Nanobody mutations against NosL

The target is the nitrous oxide reductase accessory protein NosL from Bacteroidota.

Target sequence: MDTQHAAEAVTDKGKAYVFDAIECMIQFKAGHADKDFALLLINDYAEAGTLKDATQATYLISSQVPSPMGAFLSGFSNPQDAEKMRAAKGGDLYSWAEIEKKISTTK

Starting nanobody, numbered sequentially along its chain: QVQLQESGGGLVQPGGSLRLSCSASGSIDSSYVMGWYRQALGKQRELVANIFNEDFSTYIDSVKGRFTISRDNAKNMVYLQMNSLKPEDTAVYFCNAKDLYAPSPEEREDYWGQGTQVTVSS

Predicted structure:
């Protein structure tokens, strides 16, 4: 299991869903509009094993940073870590709002 | 159960173009990530492209700008348009489907076609 890309969604009723990729969590949320999520969490790519608020993270899409589902998507709780990775590996940075819109725009 | 079948492979000269097609026997929808992988002789299978939705596709660097992945969910079809082909693109190309709606690897089904040979003669 790839801990650097792991994500978790917790409903307001306390049920937790664990994902091996951030894009999986985003698609799951989009497909379950009937659920209210109290927490959306991602592993910080720079500090694996630490779950952080996905809505406050900075996201990198870079073909030089592979991810389990092939979106090349990684999350960083510290925006300076995200920029450092972008400078080293190329790619583009996104806010949570931008990445959520980008991934969940198809029905 | 999804069954995938590729077509459109063949022999082409460097600089040429091919369009690969992948037909699905089951209904595929936006919860599936569709992709193309390739395996050259003596090498491990590698990702070529994924399509997550109409506005979001990913490509490995070696094919970016030359290859285009697309899908038509109404027809259960996925395509790979390959332009400016190089000898290094020679491989068996496989269509792949992954169900993103399943939250874990144990619940997620991963489907593969049988592959179609692409040969770019130098």
């Amino acid at each position: 299991m790839d801990t650097q890309h792991a994500a978790e969604a917790v409903t307001d009723k306390g049920k937790a869903y664990v994902f091996d990729a951030i894009e999986c969590m985003i698609q799951f949320k989009a497909g379950h509009a009937d659920k209210d999520f109290a927490l959306l969490l991602i592993n910080d790519y720079a500090e694996a094993g630490t779950l952080k608020d996905a809505t406050q993270a900075t996201y990198l899409i870079s073909s030089q940073v592979p991810s389990p589902m092939g979106a090349f998507l990684s999350g960083f709780s510290n925006p300076q870590d995200a920029e450092k990775m972008r400078a080293a590996k190329g790619g583009d940075l996104y806010s949570w709002a931008e990445i959520e819109k980008k991934i969940s725009t198809t029905k | 159960q999804v069954q995938l079948q590729e077509s459109g492979g063949g022999l082409v000269q460097p600089g040429g173009s091919l369009r690969l097609s992948c037909s699905a026997s089951g209904s595929i929808d936006s919860s599936y990530v569709m992709g193309w992988y390739r395996q050259a002789l003596g090498k491990q299978r590698e990702l070529v492209a994924n399509i997550f939705n109409e506005d979001f596709s990913t490509y490995i660097d070696s094919v970016k700008g030359r290859f285009t992945i697309s899908r038509d969910n109404a027809k259960n079809m996925v395509y790979l348009q390959m332009n400016s082909l190089k000898p290094e693109d020679t491989a068996v190309y496989f269509c792949n489907a992954k169900d993103l709606y399943a939250p874990s690897p144990e619940e997620r089904e991963d489907y593969w076609g049988q592959g179609t040979q692409v040969t770019v003669s130098s």

None of these binders was made or assayed; all structures and binding effects are predictions.

What does F52N/N53L/D55S/Y101D do to the starting nanobody? It brings a large predicted loss. In the parent sequence, binder Phe52 rests against target Gly70 and Ala71, and binder Asn53 hydrogen-bonds to the target backbone at Lys102 and Ile103. The mutant cannot be placed reliably, perhaps because it lacks both the ring and a hydrogen-bonding side chain at 53. The parent stays.

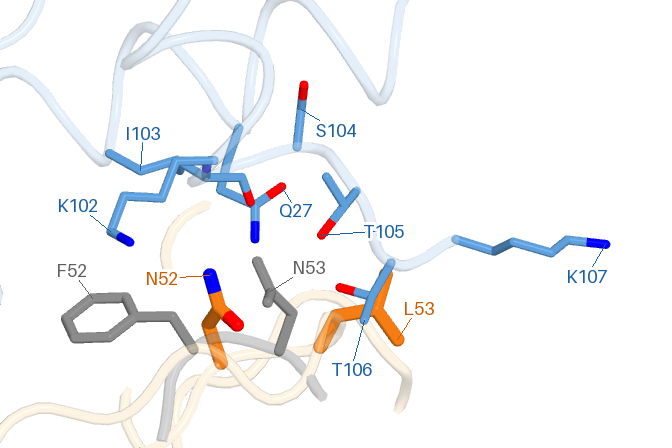
F52N/N53L overlaid on the parent pose near target Gln27 and Lys102 to Lys107, with old side chains gray, new ones orange and target residues blue. Each close-up shows one of several predicted models, with close polar atoms joined by dashes; a bond that most other predictions lack is treated as absent in the text.

How does S30A/N53D/Y101R/P105L fare? Predicted binding is greatly reduced, and no dependable pose emerges. Aspartate resembles binder Asn53 in shape but cannot donate hydrogen bonds to backbone carbonyls, which may matter. The mutant also replaces binder Tyr101 and Pro105, which touched target Gly31 and Asp20, respectively.

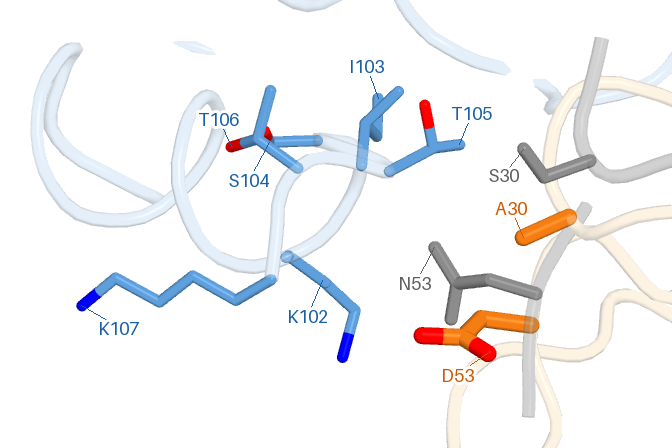
N53D/S30A beside target Lys102 to Lys107.

What follows from S30R/F56Q/L100T/R108S? The calculation strongly disfavors it and finds no convincing complex. Binder Phe56 lay among target Ile61, Ala71, Lys102 and Ile103, a largely nonpolar site that probably suits glutamine poorly. Also replaced are binder Leu100, which met target Cys24, Gln27 and Met69, and binder Arg108, which formed a salt bridge with target Asp20.

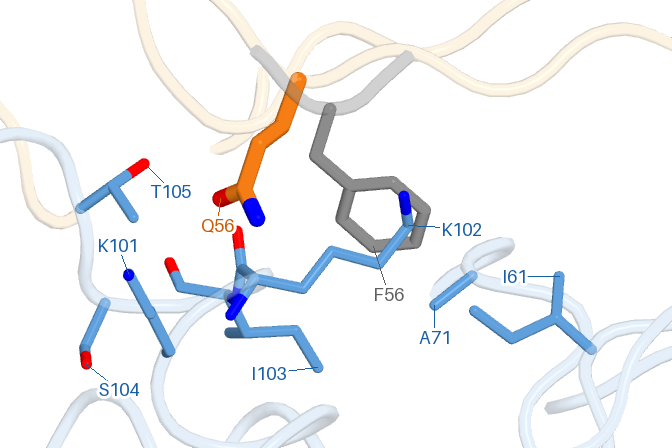
F56Q overlaid on the parent pose among target Ile61, Ala71, Lys102 and Ile103.

What is the effect of T58V/L100I/Y101S/S104I? It is predicted to strengthen binding and becomes the parent sequence. In CDR3, Ser104 only grazed target Val18, whereas Ile104 lies against target Met1, Val18, Phe19 and Asp20 and forms a hydrogen bond between its backbone and that of Val18. Binder Ile100 exchanges target Cys24 for Glu23, and Ser101 gives up the tyrosine's contact with target Gly31.

In CDR2, Val58 still touches target Phe72 but loses threonine's hydrogen bond to target Gly70. The new nonpolar bulk at 104 plausibly outweighs such losses, though no single mutation can take the credit.

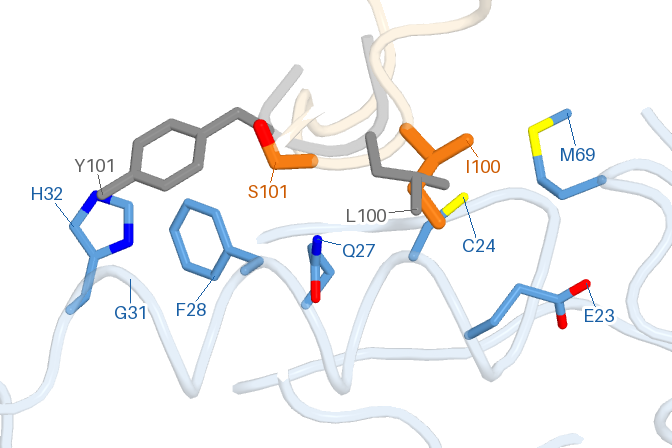
L100I/Y101S near target Glu23, Cys24, Gln27, Phe28, Gly31 and Met69.

How does N50Y/F52Y/V58T/R108Y compare with this parent? It is expected to hurt badly, and its pose is uncertain. Binder Asn50 hydrogen-bonded to the backbone of target Gly70, with binder Phe52 against the same loop, so there may be no room for larger tyrosines. The salt bridge from binder Arg108 to target Asp20 is removed too.

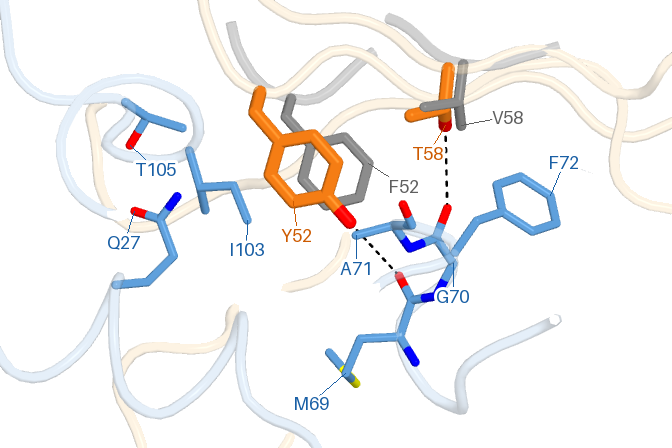
F52Y/V58T beside the target loop from Met69 to Phe72.

What happens with S31M/N50S/N53F/V58T? Predicted binding is reduced. Binder Met31 gains contact with target Phe28, Gly31 and His32, and Thr58 restores its bond to target Gly70. However, binder Ser50 and Phe53 lose the asparagines' hydrogen bonds to the target backbone, the ring lying against target Gln27, Ala30 and Ser104 instead. Binder Leu47 also leaves target Phe72. The added packing apparently does not repay these losses.

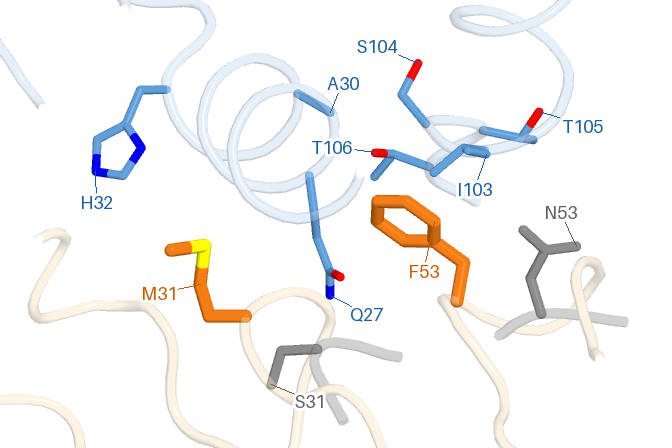
N53F/S31M near target Gln27, Ala30, His32 and Ser104.

What does S31V/F56I/Y59S/P103R do? It gives a large predicted loss, with no reliable placement. Isoleucine may not fill the space held by binder Phe56, and arginine puts a long, charged chain where binder Pro103 met the aromatic target residues Tyr17, Phe19 and Phe28. Binder Ser31 and Tyr59 made only marginal contact.

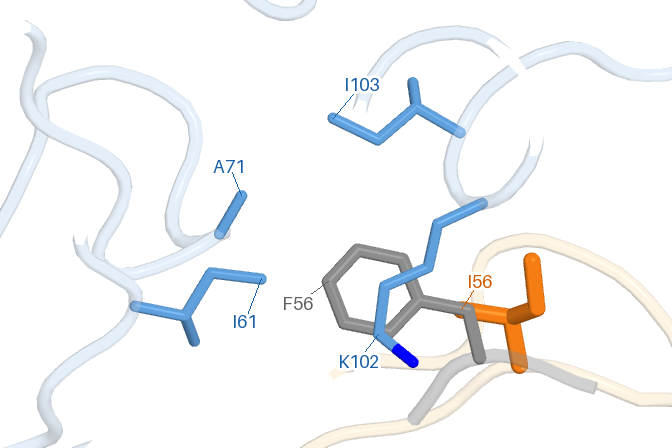
F56I overlaid on the parent pose among target Ile61, Ala71, Lys102 and Ile103.

And F56W/I100L? This pair is predicted to weaken binding. Binder Trp56 keeps the phenylalanine's partners and adds target Glu23, which Leu100 no longer reaches. Elsewhere, binder Pro103 gains a backbone hydrogen bond to target Asp20 but leaves target Phe28, and binder Ile104 leaves target Met1. CDR3 may have shifted, but these mixed changes do not clearly explain the result.

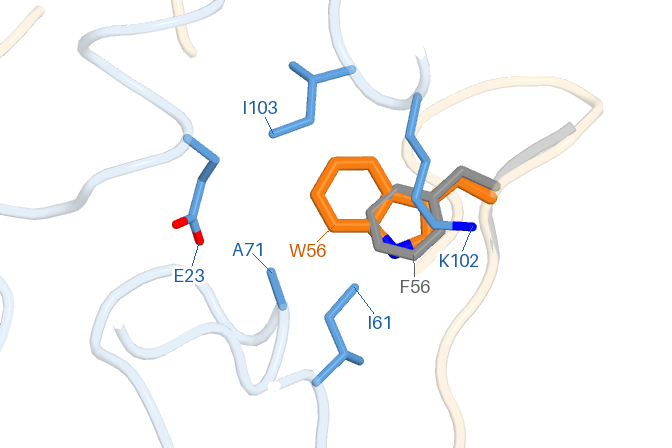
F56W with target Glu23, Ile61, Ala71, Lys102 and Ile103.

How does F52Y/F56I/V58Q/P103T perform? It is strongly disfavored by the calculation, which settles on no clear pose. All of these binder positions supplied nonpolar packing, including Val58 against target Phe72. Adding polar groups while removing the ring at 56 probably spoils that fit.

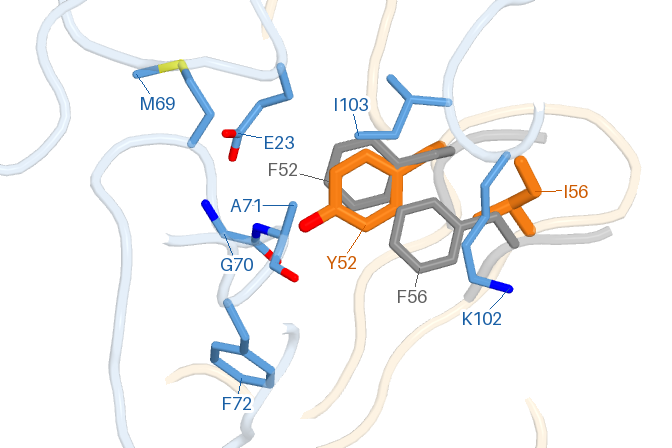
F56I/F52Y overlaid on the parent pose near target Met69 to Phe72, Lys102 and Ile103.

What comes of N50H/F56H/S101D/I104D? Predicted binding falls sharply, and the complex cannot be modelled with confidence. Aspartate at binder position 104 removes isoleucine's nonpolar surface and may be repelled by target Asp20. The histidines could also disturb CDR2, being bulkier than Asn50 and more polar than Phe56.

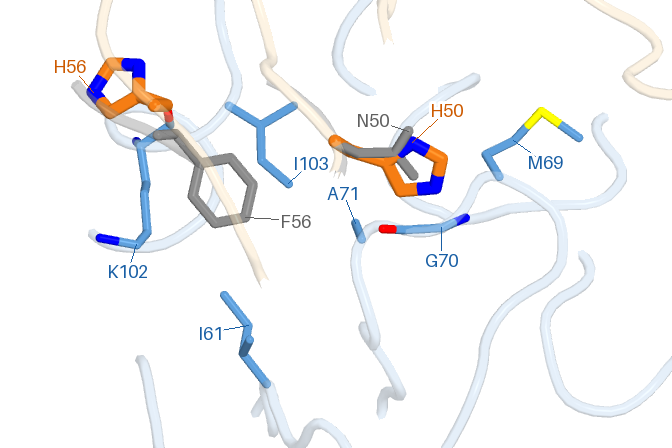
F56H/N50H overlaid on the parent pose near target Ile61, Met69 to Ala71, Lys102 and Ile103.

What about S30D/F52Q/Y59V/K98V? It is expected to hurt greatly, and no trustworthy pose results. Binder Tyr59 and Lys98 only brushed the target. Likelier causes are the loss of the Phe52 ring from target Gly70 and Ala71, or the new charge replacing binder Ser30 beside target Thr105.

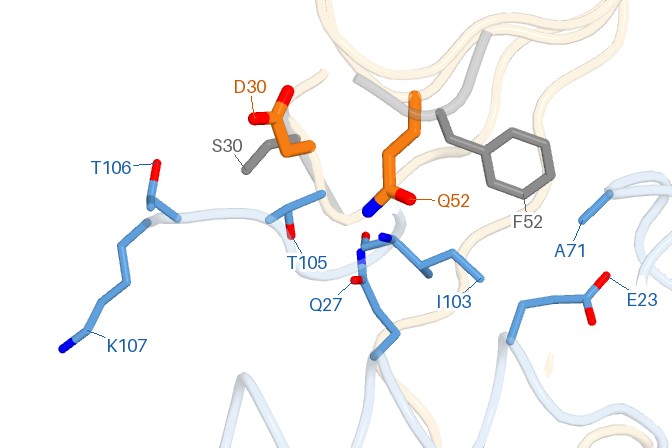
F52Q/S30D overlaid on the parent pose near target Glu23, Gln27, Ala71 and Thr105.

What does S30H/S31N change? It yields a predicted gain and is carried forward. In CDR1, Ser30 touched target Thr105 and bonded through its backbone to target Gln27. The larger His30 loses that bond but extends along target Thr105, Thr106 and Lys107. Binder Asn31 now hydrogen-bonds to target Gln27, which the shorter Ser31 scarcely reached. Either mutation, or both, could be responsible.

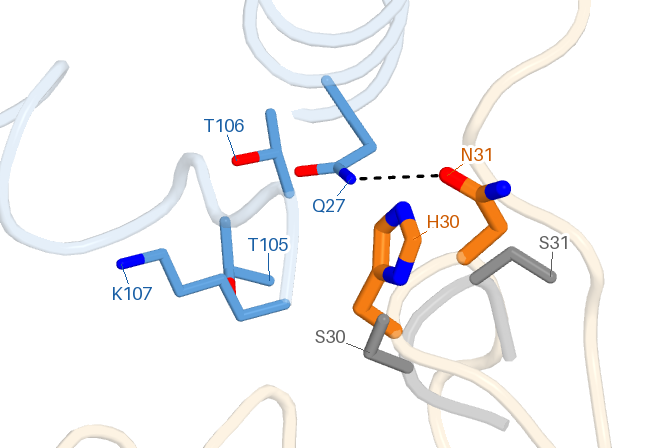
S30H/S31N with target Gln27, Thr105, Thr106 and Lys107.

How does V33A/P103A/P105G/R108T turn out? Predicted binding is improved, making this the parent sequence. Binder Ala103 keeps target Tyr17 and Phe19 but loses Phe28, and Thr108 gives up the salt bridge to target Asp20. Binder positions 33 and 105 make no lasting contact before or after.

Binder His30 gains a hydrogen bond to the backbone of target Lys107, while binder Asn31 loses its bond and binder Glu107 approaches the like charge of target Asp20. These contacts do not account for the gain.

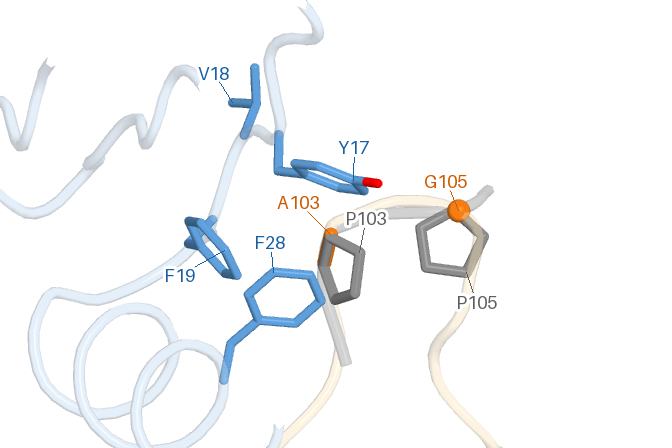
P103A/P105G near target Tyr17, Val18, Phe19 and Phe28.

What is the result of V58L/I104K? It is a large predicted loss. Binder Leu58 touches target Ala71 and Phe72, as valine does in this parent. Binder Lys104 keeps target Met1 and the backbone bond to target Val18 and adds a salt bridge to target Asp20, but no longer packs against Val18 or Phe19. Nonpolar contact may be worth more here than charge pairing, although Leu58 could contribute, and binder His30 also loses its hydrogen bond.

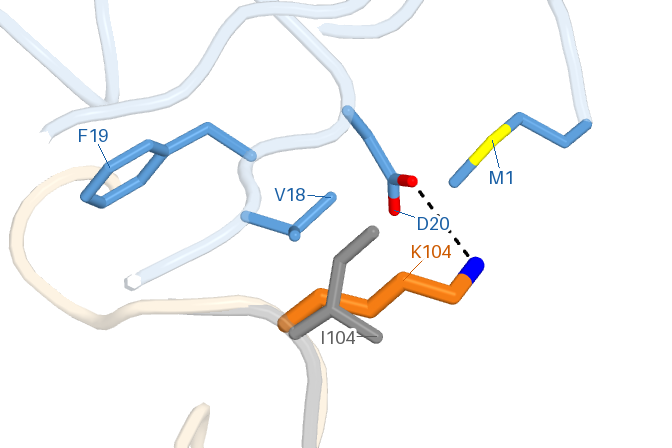
I104K with target Met1, Val18, Phe19 and Asp20.

Where does N31S/N53D/S101N/A102M lead? It is predicted to weaken binding severely, leaving the pose unresolved. Binder residues 31, 101 and 102 hardly met the target, whereas Asn53 bonded to the target backbone at Lys102 and Ile103. Losing that donor is again a plausible cause, though methionine at 102 might also crowd the interface.

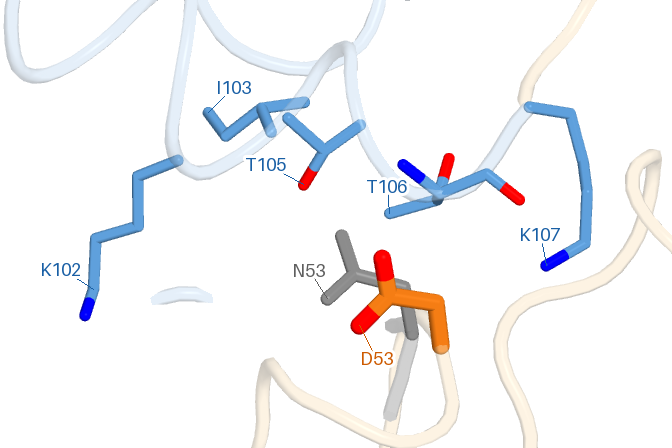
N53D beside target Lys102, Ile103 and Thr105 to Lys107.

How does H30S/V58T/I100P/S101Y fare? The calculation strongly disfavors it. Binder Thr58 regains its bond to target Gly70, and Tyr101 meets target Gly31 and His32, but Ser30 loses histidine's hold on target Thr105 to Lys107. Binder Pro100 still touches target Gln27, yet may constrain CDR3 unfavorably.

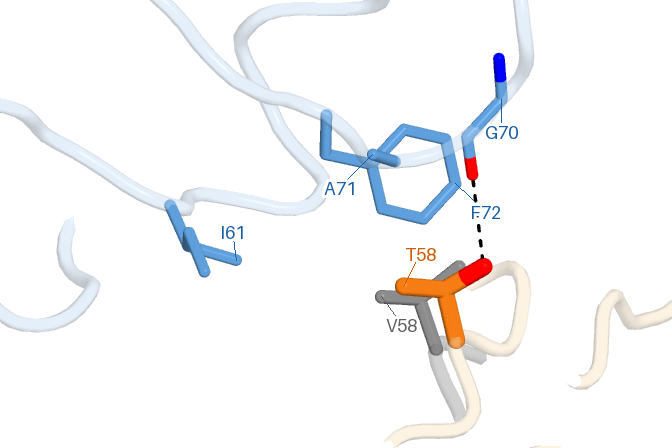
V58T with target Ile61, Gly70, Ala71 and Phe72.

The best design overall carries S30H/S31N/V33A/T58V/L100I/Y101S/P103A/S104I/P105G/R108T. It is predicted to bind far better than the starting nanobody, with a confidently modelled interface.

Final sequence: QVQLQESGGGLVQPGGSLRLSCSASGSIDHNYAMGWYRQALGKQRELVANIFNEDFSVYIDSVKGRFTISRDNAKNMVYLQMNSLKPEDTAVYFCNAKDISAAIGEETEDYWGQGTQVTVSS

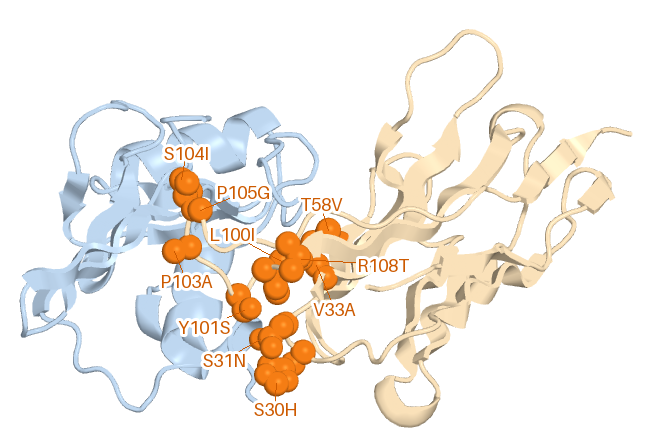
The final complex, with the target pale blue, the binder pale orange and side chains that differ from the start as orange spheres.

Against NosL, the predictions favor a CDR2 that combines hydrogen-bonding amides with nonpolar packing. Binder Asn50 bonds to the target backbone at Gly70, and Asn53 at Lys102 and Ile103. Binder Phe52, Phe56 and Val58 together cover target Gly70 to Phe72, Ile61, Lys102 and Ile103. The unmutated framework adds Leu47 against target Phe72 and Asp61 bonded to target Ser63 and Gln64.

In CDR3, the predictions favor nonpolar Ile104 against target Val18 and Phe19, with Ile100 against target Gln27 and a compact residue at 103. In CDR1, they favor His30 along target Thr105 to Lys107.

They disfavor mutants that replace the CDR2 asparagines or phenylalanines, or put either charge at binder position 104, while a salt bridge to target Asp20 appears dispensable. Because every mutant combines mutations, each single-position preference remains an inference.